# Designing a minibinder for an IraD/Gp25-like domain-containing protein

Target, an IraD/Gp25-like domain-containing protein: MIGMDASTGKPLGGEDHLRQSVRDILSTPLGSRIGRREYGSLLPELLDQPMNAIGRMRLIAATALALARWEPRIRVTAVAVAPAATGVTTMTIDATRLDVPAPNARTRLLVPLARTA

Starting binder: SKKKFGALYGLLRAYKKLLKADPDYGGDDDDDDDDDDIDIEKELKKGKDGSDFPPEMEKELDDINSNPDLTLKEQLRRMKKLIKKYRNQ

Folding the sequences together gives this model.
């Protein structure tokens, strides 16, 4: 029923499972999963491109598209991409959880986007 | 005449299509003849194009991109306004 995070060994609660699913979707290159070639996102490909304003807009749209396709427990309402002081770009995702009653349905996910150089 | 903003226009159409799937969004921007068959993934892959935007426009776009308090709908509104501002220089 509840998924297990094999890397930590602890049971995954509802929001932790959601967070892991989101990170898995966004970090999986399209076409890389045998038997599910549409699964994933364009983010790995887009992160290889120059990080200018258009590039960040593409990251935002790719995130919203991938989560709309592959994470049915949320509806993404906002995505922002900002450089952190350490040089690591961080994506902020605001979403409404569709599996939780309205007072507690909003969530914010922080996803660091790794890049070299 | 619009080639310098072509990638930005394609992204705005992609944002609009994403937002049309949201029941809370619909109706506000239906006055345009939108191409509802736009392929969002294809639009996102088009651009390695360098944008020849003025530095001040680049900064304003990044302020929009980096503000987590803006919904996708509000980002779209601000990007449209920004394009009109710089197109009419």
């Amino acid at each position: 029923m509840i998924g297990m995070d094999a890397s930590t060994g602890k049971p995954l609660g509802g929001e932790d499972h959601l967070r892991q699913s989101v990170r898995d979707i966004l970090s999986t290159p399209l076409g890389s999963r045998i038997g599910r070639r549409e699964y994933g996102s364009l983010l790995p490909e887009l992160l290889d491109q120059p990080m200018n304003a258009i590039g960040r807009m593409r990251l935002i749209a790719a995130t919203a598209l991938a989560l709309a396709r592959w994470e049915p427990r949320i509806r993404v309402t906002a995505v922002a991409v900002a450089p952190a002081a350490t040089g690591v770009t961080t994506m902020t995702i605001d979403a409404t959880r569709l599996d939780v009653p309205a007072p507690n349905a909003r969530t914010r996910l922080l996803v660091p986007l790794a890049r070299t150089a | 005449s619009k080639k310098k903003f072509g990638a930005l226009y394609g992204l705005l159409r992609a944002y609009k299509k994403l937002l049309k799937a949201d029941p809370d969004y619909g109706g506000d921007d239906d006055d345009d003849d939108d191409d509802d068959d736009i392929d969002i993934e294809k639009e996102l892959k088009k651009g390695k194009d360098g944008s020849d935007f003025p530095p001040e426009m680049e900064k304003e776009l990044d302020d929009i991109n980096s503000n987590p308090d803006l919904t996708l709908k509000e980002q779209l509104r601000r990007m449209k306004k920004l394009i009109k501002k710089y197109r009419n220089q």

All structures and binding effects described here are computed predictions, not laboratory measurements.

## Mutant 1

The starting binder is the first reference. Its Tyr15, in helix 1, rests on target Ile60 and Ala61 and hydrogen-bonds to the Met57 backbone; its Lys45, in helix 2, touches target Leu42. With phenylalanine in place of Tyr15 and arginine in place of Lys45, is predicted binding tighter, looser or the same?

Result: About the same, so the reference stays. Phe15 keeps the packing but loses the hydrogen bond, while Arg45 adds a salt bridge to target Glu45. These effects may cancel.

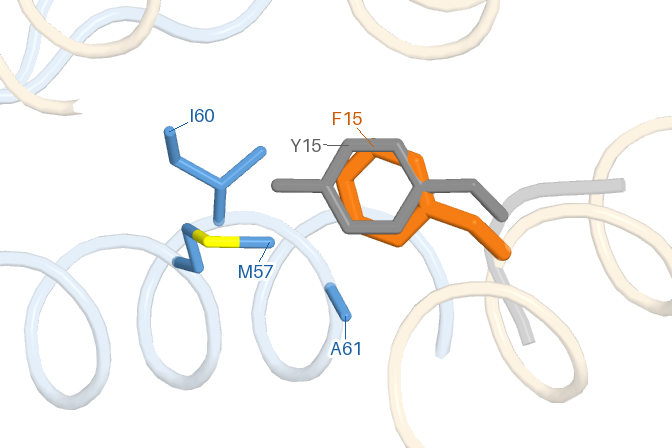
Phenylalanine (orange) in place of Tyr15 (gray), with target Met57, Ile60 and Ala61 (blue). Here and below, any dashes link polar atoms that lie close in one sampled model; the text counts only contacts that most of the models share.

## Mutant 2

Binder Lys48, in the loop after helix 2, only grazes target Gln49. What would you expect from asparagine in place of Lys48?

Result: Expect stronger binding, probably. This becomes the reference. Asn48 nestles against target Gln49 and Gly55 and hydrogen-bonds to Arg58 and the Pio backbone position, Pro50, while its own backbone bonds to Asn52. A short amide that both donates and accepts hydrogen bonds seems to suit this polar patch.

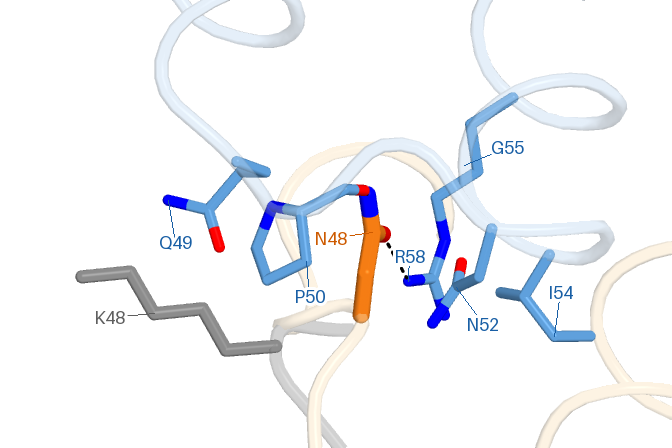
Asparagine in place of Lys48, with target Gln49, Pro50, Asn52, Gly55 and Arg58.

## Mutant 3

In the binder's loops, the Lys46 backbone bonds to target Arg58, while Pro68 lies on target Ala80 and Thr92, its backbone bonding to Arg108. How do methionine in place of Lys46 and valine in place of Pro68 affect binding?

Result: They erode predicted binding and are dropped. Met46 keeps its bond, Val68 touches Arg108 without bonding, and binder Asn48 loses part of its hold. Either change could be responsible.

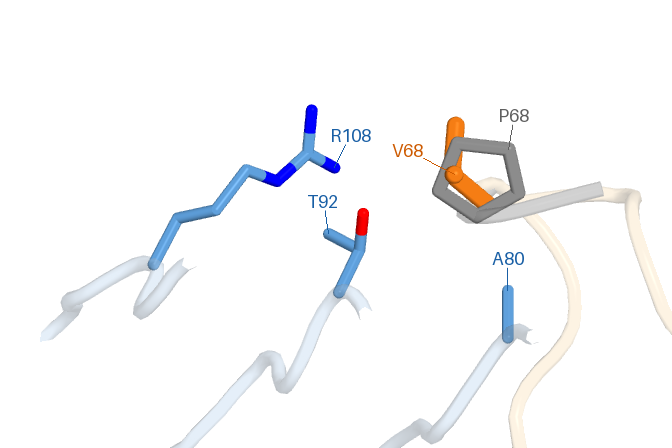
Valine in place of Pro68, with target Ala80, Thr92 and Arg108.

## Mutant 4

Binder loop residue Asp31 has no lasting target contact, and Asp49 just brushes target Pro50. Do glutamate in place of Asp31 and glutamate in place of Asp49 reduce predicted affinity?

Result: No, they leave it about as is, and neither is kept. Both glutamates preserve the charge and engage the target no further, which probably explains the tie.

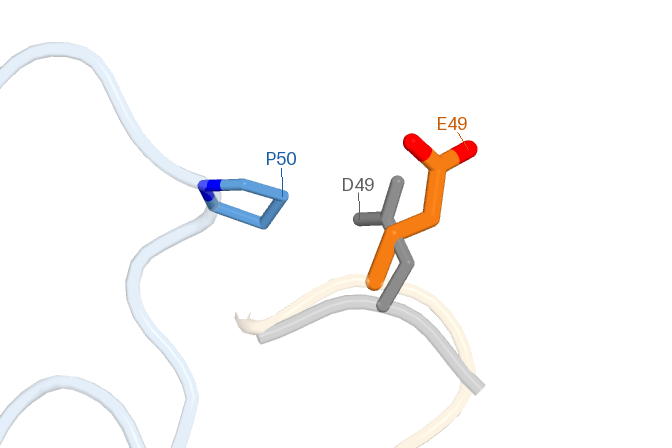
Glutamate in place of Asp49, with target Pro50.

## Mutant 5

In binder helix 3, Glu58 and Leu61 press on target Ala53, with Glu58 also bonding to its backbone. What is the verdict on proline in place of Glu58 and arginine in place of Leu61: tighter, looser or the same?

Result: Far looser, by prediction; both are discarded. Pro58 loses steady contact, and Arg61 hardly reaches Ala53. Proline may distort the helix, and charged arginine may fit poorly against a small nonpolar residue.

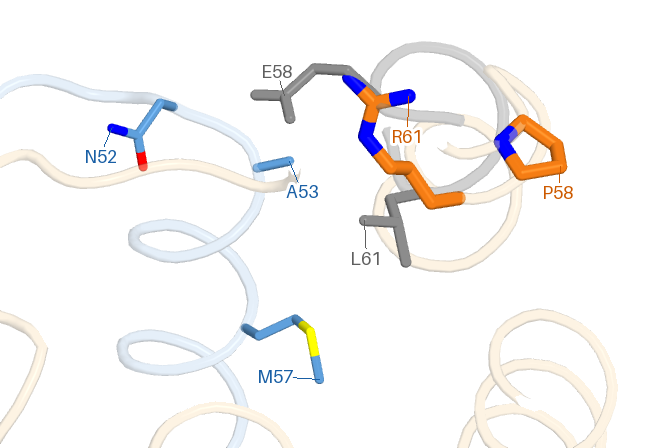
Proline in place of Glu58 and arginine in place of Leu61, with target Asn52, Ala53 and Met57.

## Mutant 6

Binder Thr71, in the loop before helix 4, skims target Thr77 and Ala78. What would you expect from serine in place of Thr71?

Result: Expect roughly unchanged binding; the reference stays. Ser71 skims the same residues, suggesting that threonine's methyl group contributes little.

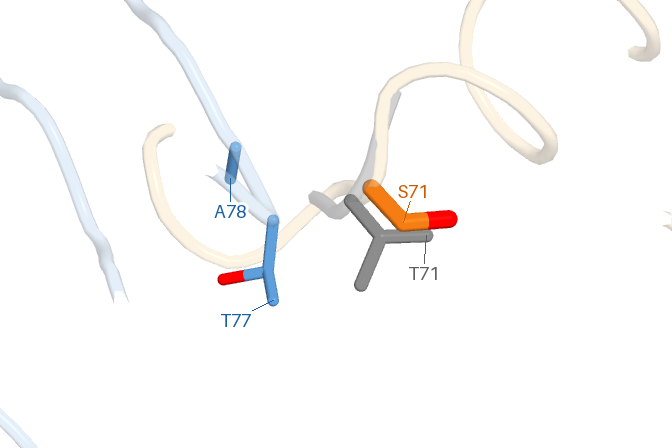
Serine in place of Thr71, with target Thr77 and Ala78.

## Mutant 7

Binder loop residue Asp22 forms a salt bridge with target Arg75. What does phenylalanine in place of Asp22 do to binding?

Result: It leaves predicted binding about as is and is not kept. Phe22 settles on target Leu65 and Ala68 instead, so nonpolar packing may offset the lost bridge.

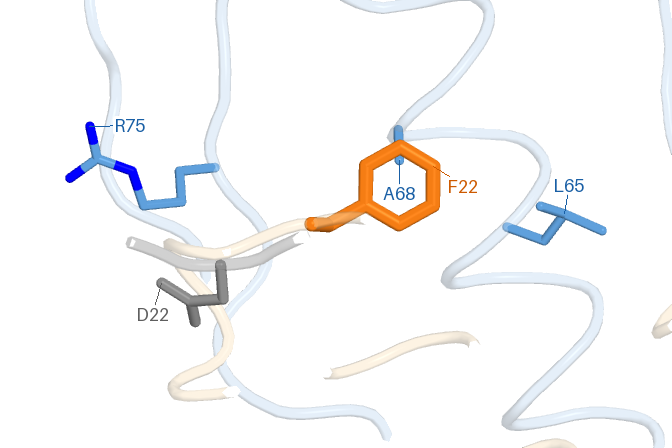
Phenylalanine in place of Asp22, with target Leu65, Ala68 and Arg75.

## Mutant 8

Binder loop residue Asp35 has no steady target partner, Pro68 meets target Ala80, Thr92 and Arg108, and Gln75 in helix 4 bonds to the target's Val79 backbone. Do valine in place of Asp35, isoleucine in place of Pro68 and lysine in place of Gln75 reduce predicted affinity?

Result: No, they raise it, and all three enter the reference. Ile68 spreads across the target's strands, adding Ala78, Val79 and Asp94. Lys75 keeps the backbone bond, and Val35 stays uninvolved. Broader packing is a plausible cause, though no change is tested alone.

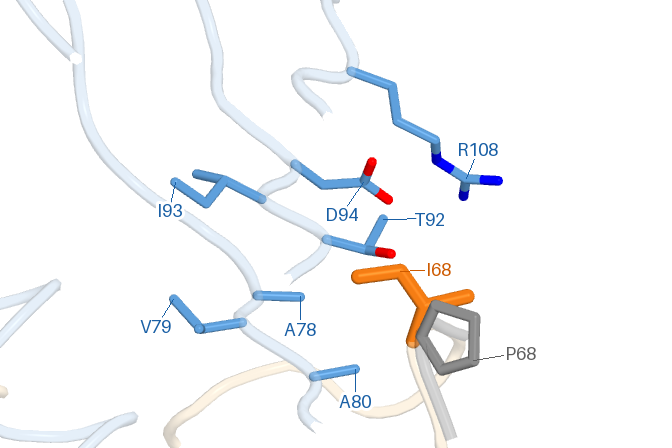
Isoleucine in place of Pro68, with target Ala78, Val79, Ala80, Thr92, Asp94 and Arg108.

## Mutant 9

Binder Leu8, in helix 1, lies against target Ile54 and Met57, while Lys46 now only grazes target Arg58. With glutamine in place of Leu8 and valine in place of Lys46, is predicted binding tighter, looser or the same?

Result: Looser, so the reference stays. Gln8 keeps Ile54 but loses Met57, and the Val46 backbone bonds to Arg58. A polar amide probably suits the oily patch less than leucine, although valine may share the blame.

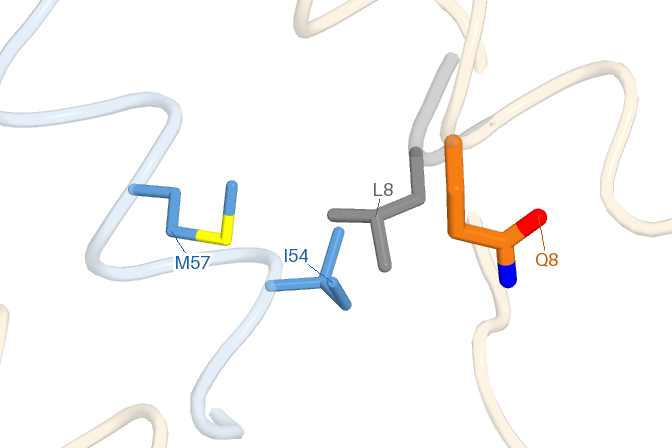
Glutamine in place of Leu8, with target Ile54 and Met57.

## Mutant 10

Binder Asp22 now scarcely reaches target Arg75, while Ile68 covers the target strands around Ala80 and Thr92. What would you expect from serine in place of Asp22 and glutamate in place of Ile68?

Result: Expect roughly unchanged binding; neither is kept. Ser22 makes no lasting contact. Glu68 covers less surface but hydrogen-bonds to target Thr92 and forms a salt bridge with Arg108, perhaps compensating for lost packing.

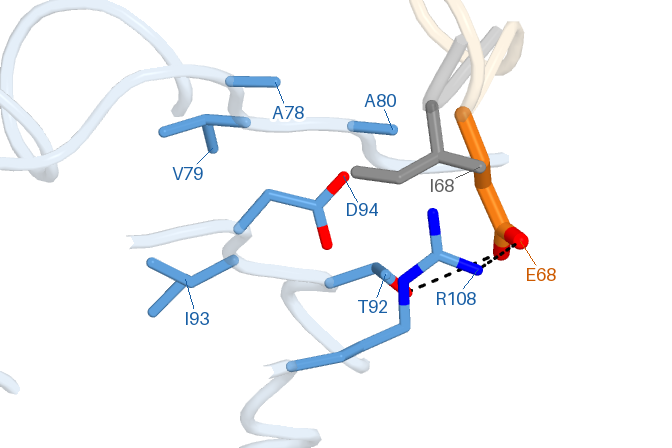
Glutamate in place of Ile68, with target Ala80, Thr92, Asp94 and Arg108.

## Mutant 11

Binder Leu44, in helix 2, sits among target Leu42, Arg58, Ala61 and Ala62, and Asn48 bonds to target Pro50, Asn52 and Arg58. How do methionine in place of Leu44 and serine in place of Asn48 affect binding?

Result: They erode predicted binding and are dropped. Met44 keeps the same neighbors but loses a backbone bond to Arg58, and Ser48 merely brushes target Gln49. Serine is probably too short to reproduce asparagine's bonds, though its effect is not isolated.

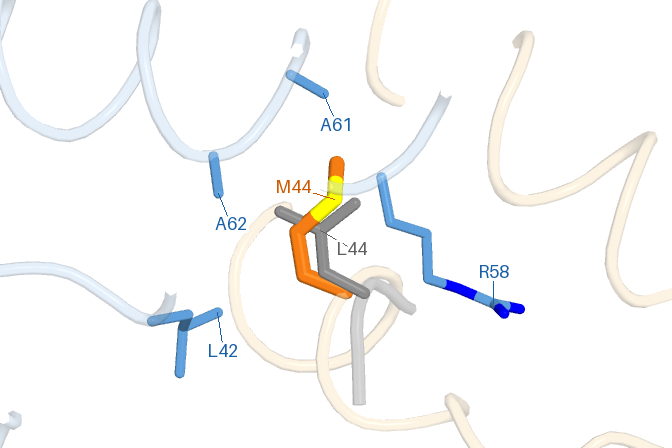
Methionine in place of Leu44, with target Leu42, Arg58, Ala61 and Ala62.

## Mutant 12

The backbone of binder loop residue Gly47 bonds to target Arg58, and Ser66 in helix 3 touches target Ala82. Do proline in place of Gly47 and alanine in place of Ser66 reduce predicted affinity?

Result: No, it stays about level, and the reference stands. Ala66 still touches Ala82. Pro47 and nearby binder residues lose hydrogen bonds to Arg58; the contacts do not explain why this is tolerated.

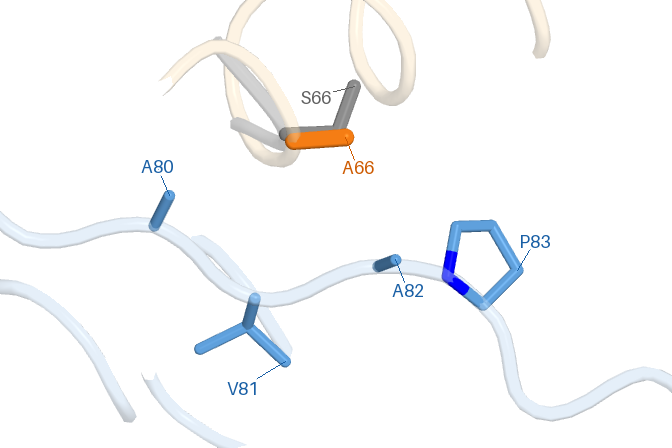
Alanine in place of Ser66, with target Ala80, Val81, Ala82 and Pro83.

## Mutant 13

Binder Asp62, in helix 3, touches target Ala53 and Pro83 and forms a salt bridge with Arg56; Met79, in binder helix 4, leans on target Met57. What is the verdict on asparagine in place of Asp62 and tyrosine in place of Met79: tighter, looser or the same?

Result: Tighter, by prediction, and both join the reference. Asn62 keeps Ala53 and hydrogen-bonds to Arg56, while Tyr79 rests on Met57. The ring may cover Met57 better, or the neutral amide may be easier to bury; the pairing leaves this open.

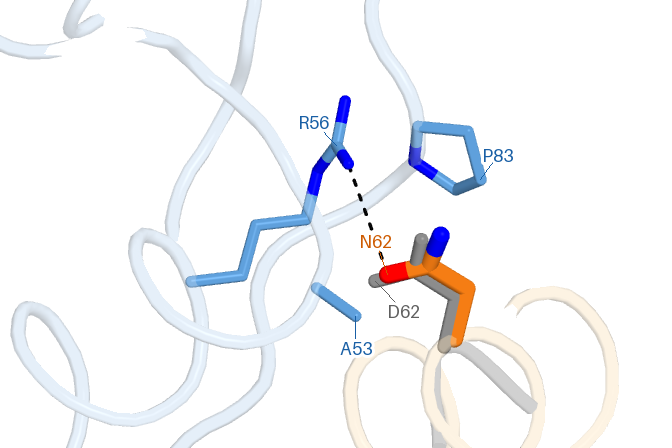
Asparagine in place of Asp62, with target Ala53, Arg56 and Pro83.

## Mutant 14

Binder Leu44 sits by target Ala61 and Ala62, and Ile68 covers the target's strands. Binder Asn65, in helix 3, bonds to the backbones of target Ala53 and Val81. What would you expect from tryptophan in place of Leu44, methionine in place of Asn65 and arginine in place of Ile68?

Result: Expect much weaker binding, likely; all are discarded. Met65 loses those bonds, and Arg68 sheds most of the packing while bringing positive charge near target Arg108. Trp44 reaches more residues, but binder Glu41 loses its salt bridge to target Arg69. Lost bonds, repulsion and crowding could each contribute.

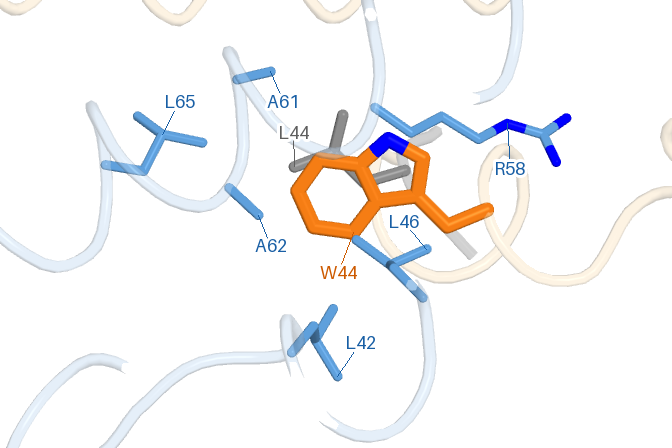
Tryptophan in place of Leu44, with target Leu42, Leu46, Arg58, Ala61, Ala62 and Leu65.

## Mutant 15

Binder Leu8 lies against target Ile54 and Met57. What does lysine in place of Leu8 do to binding?

Result: It erodes predicted binding and is dropped. Lys8 loses Met57, as glutamine does, and binder Leu11 slips off Ile54. This single change suggests that the patch prefers a nonpolar partner.

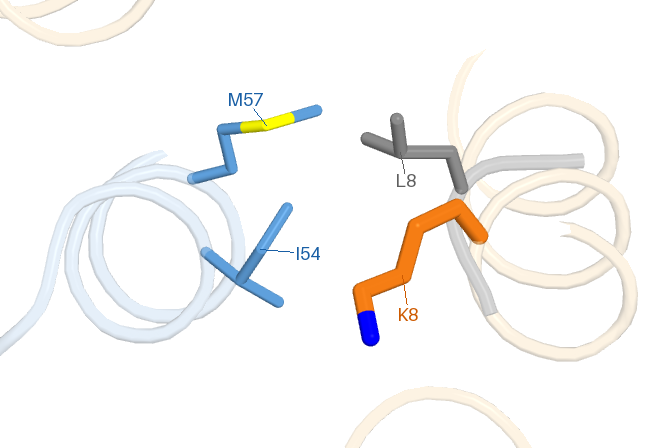
Lysine in place of Leu8, with target Ile54 and Met57.

## Mutant 16

Binder Ser66 touches target Ala82. Does alanine in place of Ser66, on its own, reduce predicted affinity?

Result: No, it leaves it about as is, and the reference stays. Ala66 makes the same contact, so the hydroxyl appears dispensable.

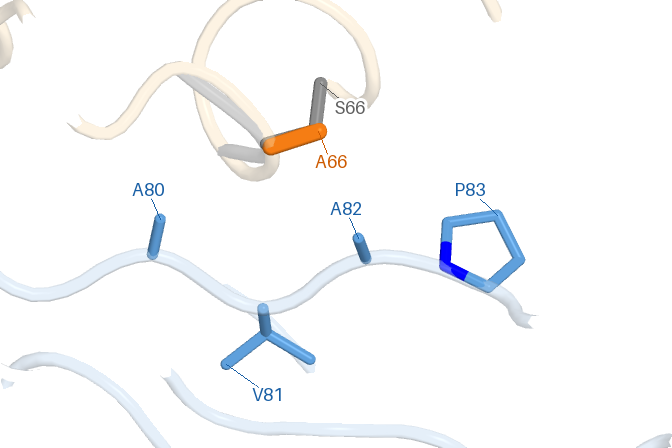
Alanine in place of Ser66, with target Ala80, Val81, Ala82 and Pro83.

## Mutant 17

Binder Gly47 bonds through its backbone to target Arg58. With only proline in place of Gly47, is predicted binding tighter, looser or the same?

Result: About the same; it is not kept. Pro47 only grazes Arg58. Binder Asn48 loses its bond to Arg58 and now bonds to target Asn52 through its side chain. A stiffer loop might offset the losses.

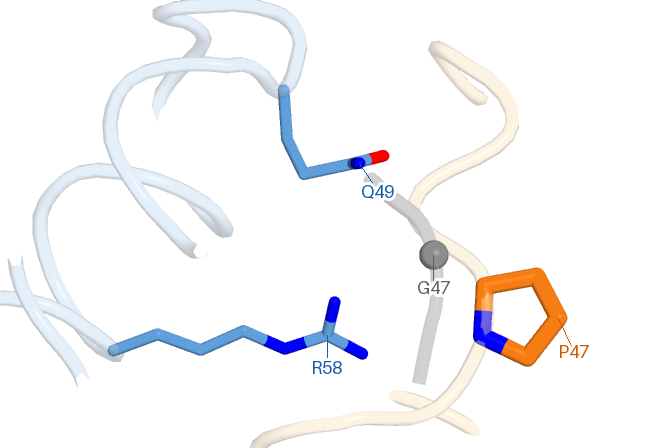
Proline in place of Gly47, with target Gln49 and Arg58.

## What does this target want from a binder?

The best design is mutant 13, predicted to bind far better than the start. It carries Val35, Asn48, Asn62, Ile68, Lys75 and Tyr79.

Its sequence: SKKKFGALYGLLRAYKKLLKADPDYGGDDDDDDDVDDIDIEKELKKGNDGSDFPPEMEKELNDINSNIDLTLKEKLRRYKKLIKKYRNQ

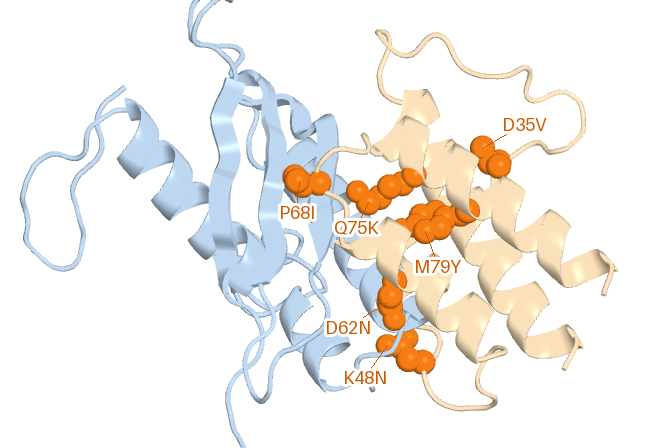
The final complex, with the target pale blue, the binder pale orange and side chains that differ from the start as orange spheres.

The predictions favor nonpolar cover for the target helix running from Ile54 to Leu65, supplied by binder Leu8, Leu11, Tyr15, Leu18, Leu44 and Tyr79. Beside it, they favor short amides that hydrogen-bond. Binder Asn48 is the only gain traced to a single change, while Asn62 and Asn65, near target Ala53 and Arg56, have support only from combined changes. On the target's strands, binder position 68 accommodates isoleucine for packing or glutamate for pairing with target Arg108. Binder positions 22, 47, 66 and 71 tolerate the replacements tried.

The predictions disfavor polar or charged residues at binder position 8. With less certainty about individual causes, they also argue against serine at 48, proline at 58 with arginine at 61, and the combination of a bulky ring at 44, methionine at 65 and positive charge at 68.